# Substitutions in a minibinder against a Haliotis phosphatase

The target is a dual specificity protein phosphatase 18-like protein from Haliotis, and the sequence used may be a single domain of it.

Target sequence: MRYFSNQVAEITKHVYLSSVGGVTQERSLDEHGITHILNVAMELQDLKYPWEDLKVKRVSLRDSVSENILPHLEYLVDHVHEVASQGGRVAVHCIAGVSRSATVCIAYLIKHHHMTLLQAYQKVYKAREVIYPNNSFWASLVAFEKKYNEDNTVEMLPYICGMVPSVYQKDAEMRIRHGWMGPLGLMWMFHLGLTLLQVYFA

The site centres on a largely hydrophobic helical stretch near the target's C-terminus, flanked by loops and the N-terminus. The binder has 77 residues and three helices.

Starting binder: SLEEKIQKFIDDYLKEGNSNPEIRKKHEKEFKALVREFLKEFDKAEKFLEKNGKDDKEDKKLLKDVKKFKKILRSKL

Predicted structure:
């Protein structure tokens, strides 16, 4: 199943996006020459990795619409950039590699690769087609883009279910019209289910 | 909502410390109740996709994922 994949997805030569499954397998880390870990999952702050030489940074973020990730983005992406500038290879991960860590990778591309938010999202999505940052993180990314670009390539749109990024607009309208969670809502349910299982059986 | 229930469960569970068999047993009833709620939502998704998604390649992949995840969830009951 795609959400239980041990994929360590290449975002750039030096920056990788992963679930917990990818970063806890020695073969996956070795295959990509991973030297650094950026762990952004509140649920995994005690997680141990396959070898001691890994340089691990841990930042406790909740994957919830109540979490304001914007104050954290600057130093997270600057850490990623510092690793890359020194020739290291960093795996950015959370539990499922779909929201928190994906958001950090998108923000990194905005600031340090000078991409628009839409371009950065599309690049990360192409590398890992299961990413689905939560709507609060999208609001933070829109605000983050404004700091570094004059463009505003994704809008937050008002719906009865709350603010939704324009990249999810078609799915949101389908959900309202059909009274069903839609493909993206279902992907979110997979993420929540995976998170529950990882926490309970940890 | 189910998302809110999951988040509350996770928050409460993490306050117990490191997960272990005793902590799992303490929260087992709540965990299984959440699993049953997931199964109900995935049942709805499966029915919708079987009715409306048979001719779409991406919907077929999604249906396969739903069926696999339901099997995993049932195994935890």
């Amino acid at each position: 199943m795609r959400y239980f994949s041990n994929q360590v997805a290449e975002i750039t030569k030096h920056v990788y996006l992963s679930s917990v499954g990818g970063v806890t397998q020695e073969r996956s880390l070795d295959e990509h020459g991973i030297t650094h870990i950026l762990n952004v999952a509140m649920e995994l702050q005690d997680l141990k990795y396959p070898w001691e030489d890994l340089k691990v940074k841990r930042v406790s973020l909740r994957d919830s619409v109540s979490e304001n990730i914007l104050p954290h983005l600057e130093y997270l992406v600057d850490h990623v950039h510092e690793v890359a500038s020194q020739g290291g290879r960093v795996a950015v991960h959370c539990i499922a590699g779909v929201s928190r860590s994906a958001t950090v990778c998108i923000a990194y591309l905005i600031k340090h690769h000078h991409m628009t938010l839409l371009q950065a999202y599309q690049k990360v999505y192409k590398a890992r087609e299961v990413i689905y940052p939560n709507n609060s993180f999208w609001a933070s990314l829109v605000a983050f883009e404004k700091k570094y670009n004059e463009d505003n390539t994704v809008e937050m749109l008002p719906y009865i279910c709350g603010m939704v990024p324009s990249v999810y607009q078609k799915d949101a309208e389908m959900r309202i019209r059909h009274g069903w969670m839609g493909p993206l809502g279902l992907m979110w349910m997979f993420h929540l289910g995976l998170t529950l299982l990882q926490v309970y059986f940890a | 909502s189910l998302e809110e229930k999951i988040q509350k469960f996770i928050d409460d569970y993490l306050k117990e410390g490191n997960s272990n068999p005793e902590i799992r047993k303490k929260h087992e009833k709540e965990f299984k109740a959440l699993v049953r709620e997931f199964l109900k939502e995935f049942d709805k998704a499966e029915k919708f996709l079987e009715k409306n998604g048979k001719d779409d390649k991406e919907d077929k992949k999604l249906l396969k994922d739903v069926k696999k995840f339901k099997k995993i969830l049932r195994s935890k009951l």

Every structure and binding effect described here is a computational prediction, not a measurement. Each design is compared with the baseline, the best design up to that point. Residues belong to the binder unless identified as the target's.

## L2I and F38W

The interface with L2I and F38W is predicted to be worse than that of the baseline. In helix 2, W38 meets the same target residues as F38 (M189, L192, G193 and L196), while I2 in helix 1 only grazes target M189. L34 and F69 lose contacts, so the larger ring may disturb the surrounding fit.

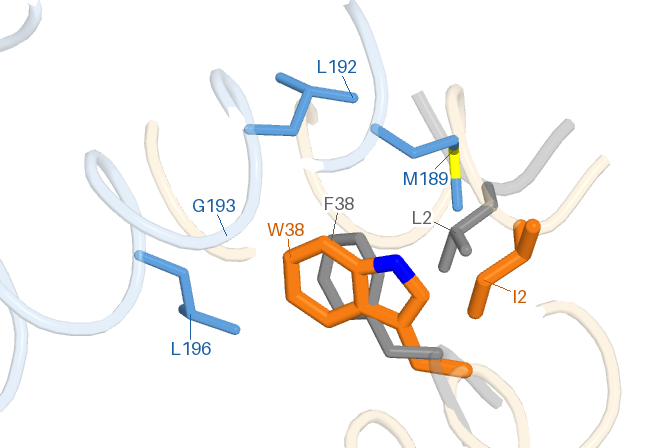
F38W and L2I beside target M189, L192, G193 and L196, with old side chains in gray, new ones in orange and target residues in blue. Each close-up shows one of several predicted models, with close polar atoms joined by dashes; the discussion ignores those that don't recur across predictions.

## L14Q and F38L

In the presence of L14Q and F38L, predicted binding is diminished. Q14 in helix 1 hydrogen bonds to the backbone of target E43 but leaves target V199. Of the phenylalanine's partners, L38 keeps only target G193. Both substitutions give up hydrophobic contact, which the new bond apparently cannot replace.

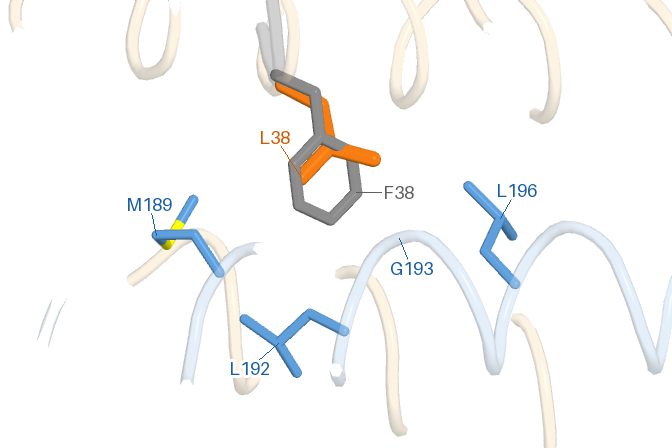
F38L with target M189, L192, G193 and L196.

## A45L and F48Y

With A45L and F48Y, the binder is expected to rank below the baseline. Both helix 2 positions originally rest on target W180. L45 now touches target M181 and L186, and Y48 hydrogen bonds to target H178. L49 also leaves the target's tryptophan, and uncovering that large ring is a plausible cost.

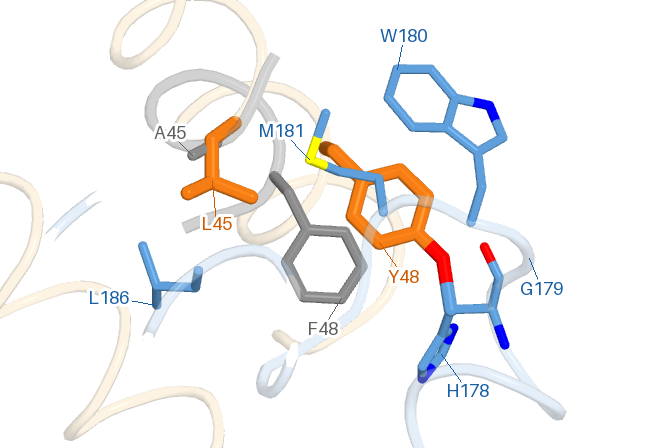
F48Y and A45L with target H178, W180, M181 and L186.

## D11Q and F31Y

D11Q and F31Y give a poorer computed interface than the baseline. Neutral Q11 in helix 1 gives up the salt bridge to target R62 and lies against target E43. In helix 2, Y31 retains the phenylalanine's contacts with target L196, L197, Y200 and F201. The direct changes point toward position 11, without isolating it.

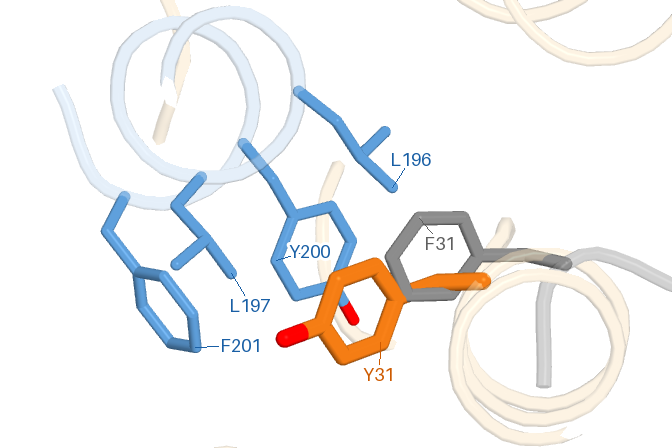
F31Y with target L196, L197, Y200 and F201.

## Y13F and E30L

Modelled binding weakens with Y13F and E30L. F13 in helix 1 still lies on target V199 and Y200 but lacks the hydroxyl that bonded to the latter's backbone. Position 30 in helix 2 has no persistent contact either way. E3 and D11 also lose polar interactions, so the hydroxyl may be only part of the explanation.

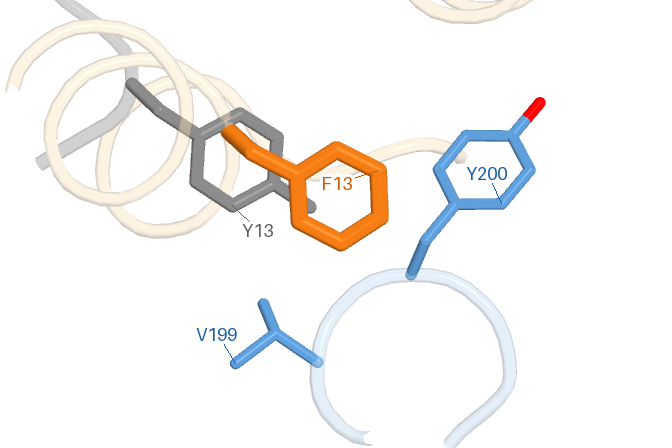
Y13F with target V199 and Y200.

## A45N and K76E

Carrying A45N and K76E, the binder is predicted to rank alongside the baseline, which is retained. N45 exchanges packing against target W180 for a hydrogen bond to it and touches target M181 and L186. Position 76 in helix 3 stays against target F201 despite the reversed charge, suggesting that charge matters little there.

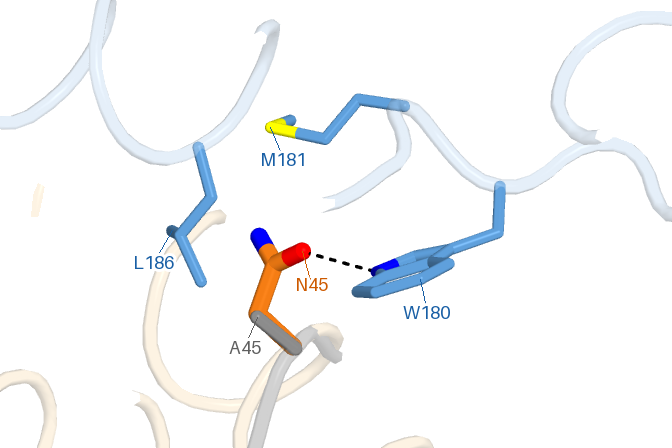
A45N with target W180, M181 and L186.

## D11K and S19W

The predicted interface for D11K and S19W falls short of the baseline's. K11 cannot pair with the positive target R62 and instead touches target E43. In the loop after helix 1, W19 keeps contact with target A202 but loses the serine's hydrogen bond to the backbone of target Y200. Either polar loss could contribute.

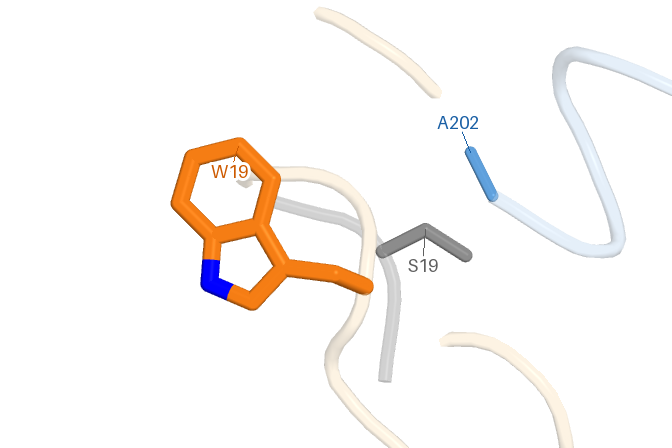
S19W near target A202, with the old binder laid onto the new pose.

## F38M and D65A

When F38M and D65A are present, computed binding is reduced. A65 in helix 3 loses the salt bridge to target R2, though it touches target Y3 and F190. M38, like leucine, reaches only target G193. Phenylalanine's flat ring may suit the opening left by this glycine, spanning it to reach the hydrophobic side chains around it.

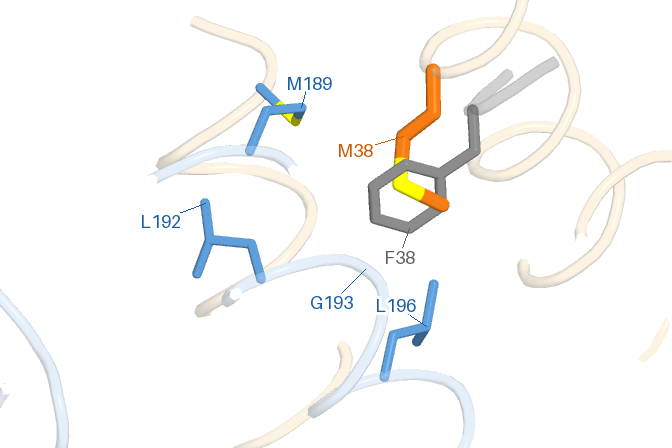
F38M with target M189, L192, G193 and L196.

## E3R and N18D

With E3R and N18D, the predicted ranking is about level, and the baseline stands. E3 in helix 1 hydrogen bonds to target W188 and touches target L192. The longer R3 instead forms a salt bridge with target D63 and hydrogen bonds to target S99 and the backbone of target Y132. Loop residue 18 loses a faint contact with target D46. Losses at I10, D11 and L14 may offset the arginine's gains.

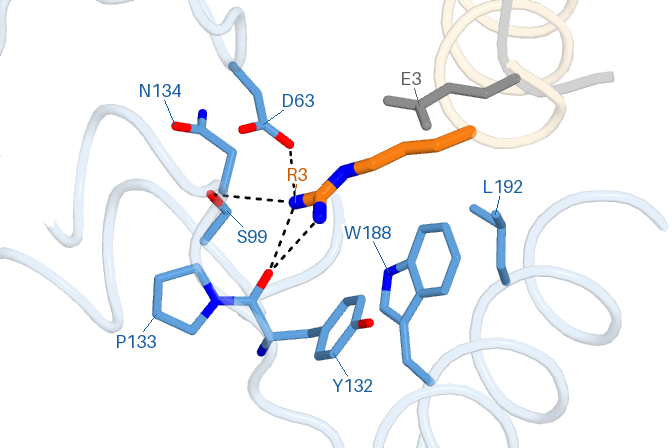
E3R with target D63, S99, Y132, N134, W188 and L192.

## L49M and F69A

L49M and F69A yield an interface modelled as worse than the baseline's. F69 in helix 3 spans target M1, F4, F190, G193 and L197, whereas A69 reaches only target F190. In helix 2, M49 leaves target W180 and merely brushes target L186. Removing the ring probably leaves a hydrophobic gap, although both positions lose packing.

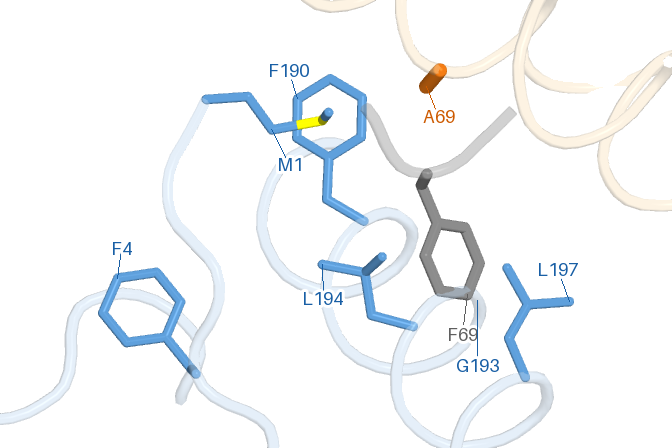
F69A with target M1, F4, F190, G193 and L197.

## F31Y and L49K

In the presence of F31Y and L49K, predicted binding is enhanced, and this design becomes the baseline. K49 trades target W180 for a salt bridge to target D171 and packing on target L186, a suitable role for a long chain with a charged tip. Y31 keeps target L196, Y200 and F201 but leaves target L197.

Because F31Y also appears in a poorer design, the lysine is the more tempting explanation, but neither is tested alone. The bridge from D11 to target R62 disappears here, so it seems dispensable.

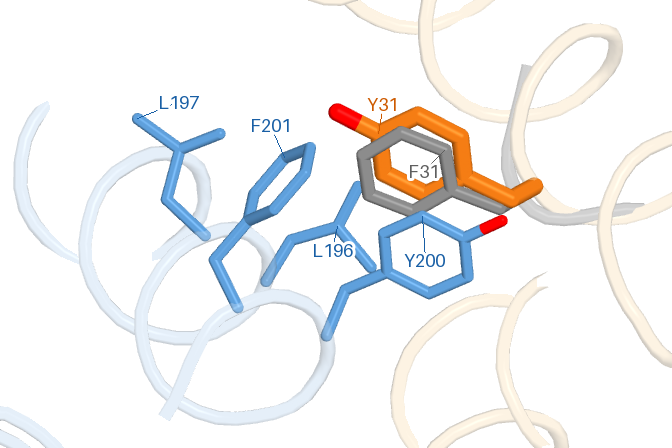
F31Y with target L196, L197, Y200 and F201, with the old binder laid onto the new pose.

## F9E and F42Y

With F9E and F42Y, the binder is predicted to rank far below the new baseline. No reliable pose emerges, so the new contacts are unknown. F9 in helix 1 lies on target L196 and Y200, and F42 in helix 2 on target L186, M189 and F190. A charge or hydroxyl could be costly to bury in these surroundings.

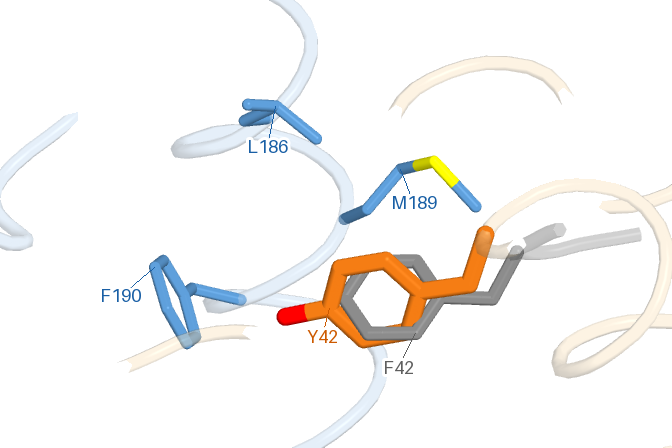
F42Y with target L186, M189 and F190.

## E3F and N52Y

The computed interface with E3F and N52Y is much worse than that of the baseline. F3 touches target W188 and L192, as the glutamate does. N52 in helix 2 packs on target M174 and H178 and hydrogen bonds to the histidine, while Y52 only skims the methionine. Tyrosine may be too bulky there, as A45, F48 and L62 also lose contacts.

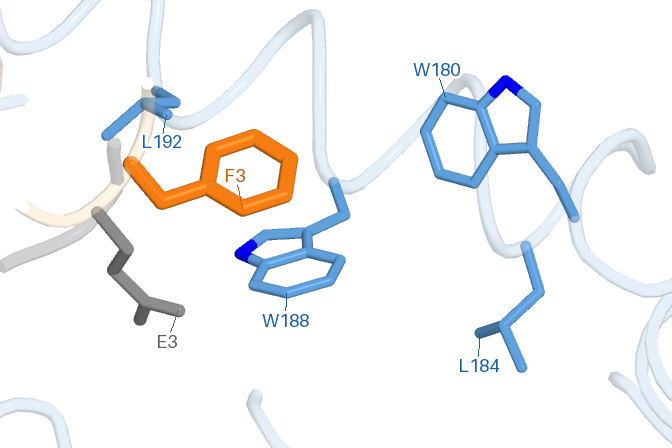
E3F with target W180, L184, W188 and L192.

## A45S and V66L

Predicted binding drops sharply with A45S and V66L. S45 barely reaches target W180 and L186, on which the alanine rests, and position 66 in helix 3 shifts from target L186 to F190. Distant contacts at L14, N18 and R24 also disappear. The binder may sit differently, but the contacts do not fully explain so large a decline.

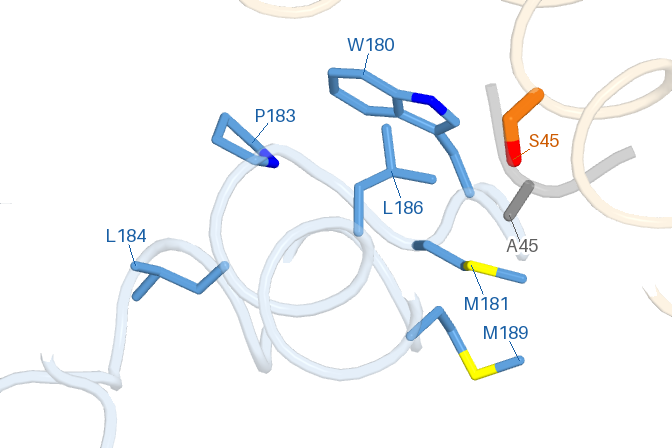
A45S with target W180, M181 and L186.

## I10L and L62A

Bearing I10L and L62A, the binder is expected to rank beneath the baseline. L10 in helix 1 keeps target V199 and adds target T195. In helix 3, L62 covers target L186, M187 and F190, a patch that A62 hardly reaches. The shortened side chain is the likelier cost.

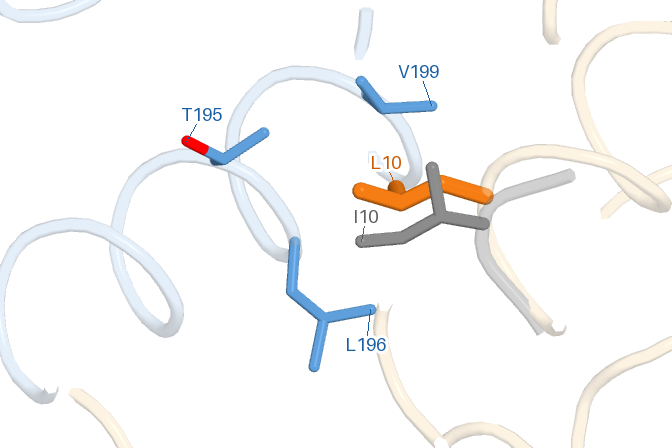
I10L with target T195, L196 and V199, with the old binder laid onto the new pose.

## E3W and L14D

E3W and L14D give a far poorer predicted interface, with no dependable pose. L14 lies against target E43, L44 and V199, so aspartate would remove hydrophobic surface and bring a negative charge near a glutamate. W3 might also crowd target W188 and L192, which E3 touches. Neither explanation can be checked without a pose.

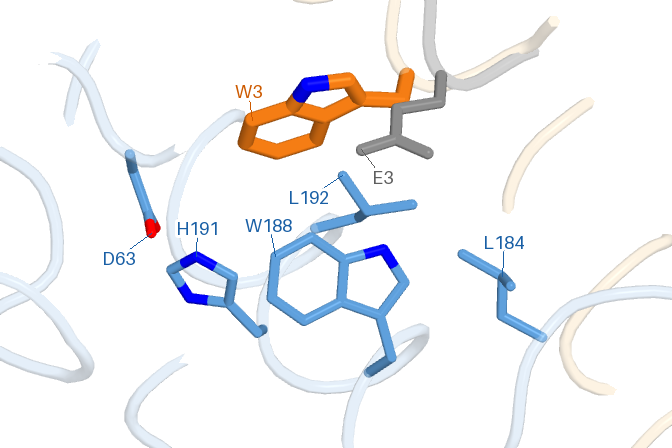
E3W with target L184, W188 and L192, with the variant laid onto the earlier design's pose.

## I10T and Y31Q

In the presence of I10T and Y31Q, modelled binding is greatly diminished, and the binder cannot be placed with confidence. I10 packs on target V199, and Y31 on target L196, Y200 and F201. Smaller, polar replacements probably cover this end of the target's hydrophobic helix poorly.

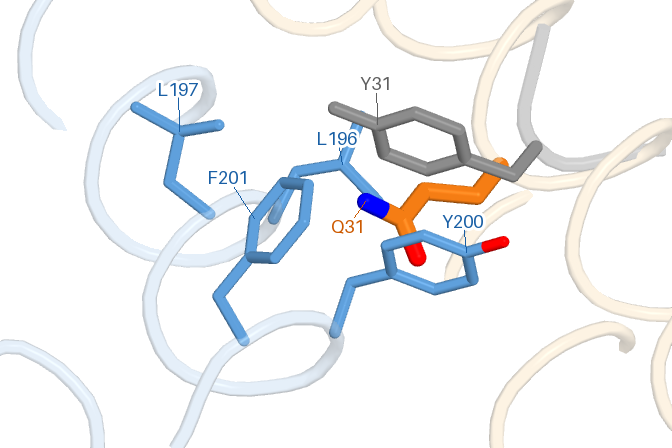
Y31Q with target L196, L197, Y200 and F201, with the variant laid onto the earlier design's pose.

## R24Y and K54Y

With R24Y and K54Y, the binder is predicted to rank above the baseline, and both substitutions are kept. In helix 2, R24 bonds to the backbone of target Y200 and packs on target Y200 and F201. Y24 packs on target V199 and Y200 and still hydrogen bonds to the latter.

In the loop after helix 2, K54 touches only target K170. Y54 packs on target K170 and M174 and hydrogen bonds to target R177 and the backbone of target K170. Replacing a positive charge beside basic residues with a hydrogen-bonding ring plausibly helps, though the two tyrosines cannot be credited separately.

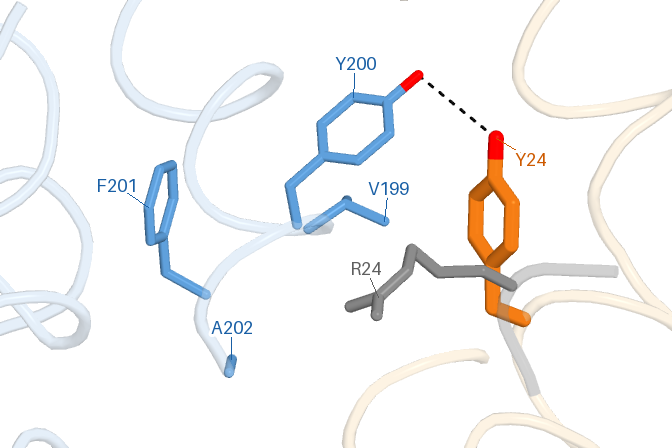
R24Y with target V199, Y200, F201 and A202.

## The resulting binder

The best design carries R24Y, F31Y, L49K and K54Y. Its modelled interface is confident, and it is predicted to bind far better than the starting design.

Final binder: SLEEKIQKFIDDYLKEGNSNPEIYKKHEKEYKALVREFLKEFDKAEKFKEKNGYDDKEDKKLLKDVKKFKKILRSKL

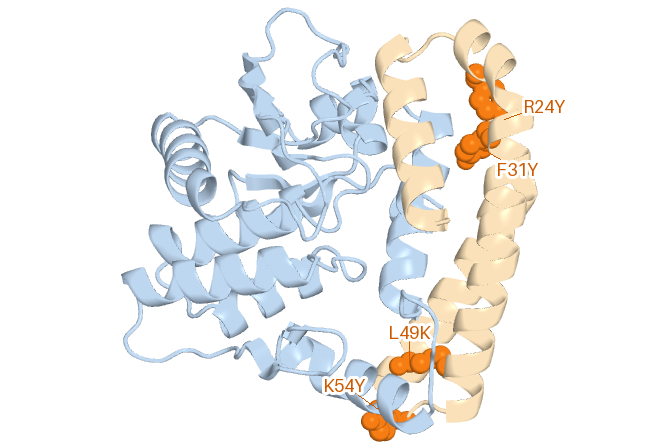
The whole final complex, with the target in pale blue, the binder in pale orange and side chains that differ from the start as orange spheres.

## What the target asks of a binder

The predictions favor close hydrophobic cover of the target's C-terminal helical stretch, although paired substitutions leave each individual preference an inference. Phenylalanines at 38, 42 and 69 and leucine at 62 cover the target surface from L186 to L197. Alanine at 45 and phenylalanine at 48 meet target W180, while aliphatic residues at 10 and 14 and tyrosines at 13, 24 and 31 serve the region around target V199 and Y200.

At the rim, the favored side chains combine packing with a matched polar group: lysine at 49 for target D171, asparagine at 52 for target H178, and tyrosine at 54 for target K170, M174 and R177. Position 76 seems tolerant of either charge, as does position 3.

The predictions argue against replacing F38, shrinking L62 or F69, making positions 9, 10, 14 or 42 more polar, removing the ring at 31, and placing aromatic bulk at 3 or 52. A new hydrogen bond or salt bridge appears most useful when the surrounding hydrophobic packing survives.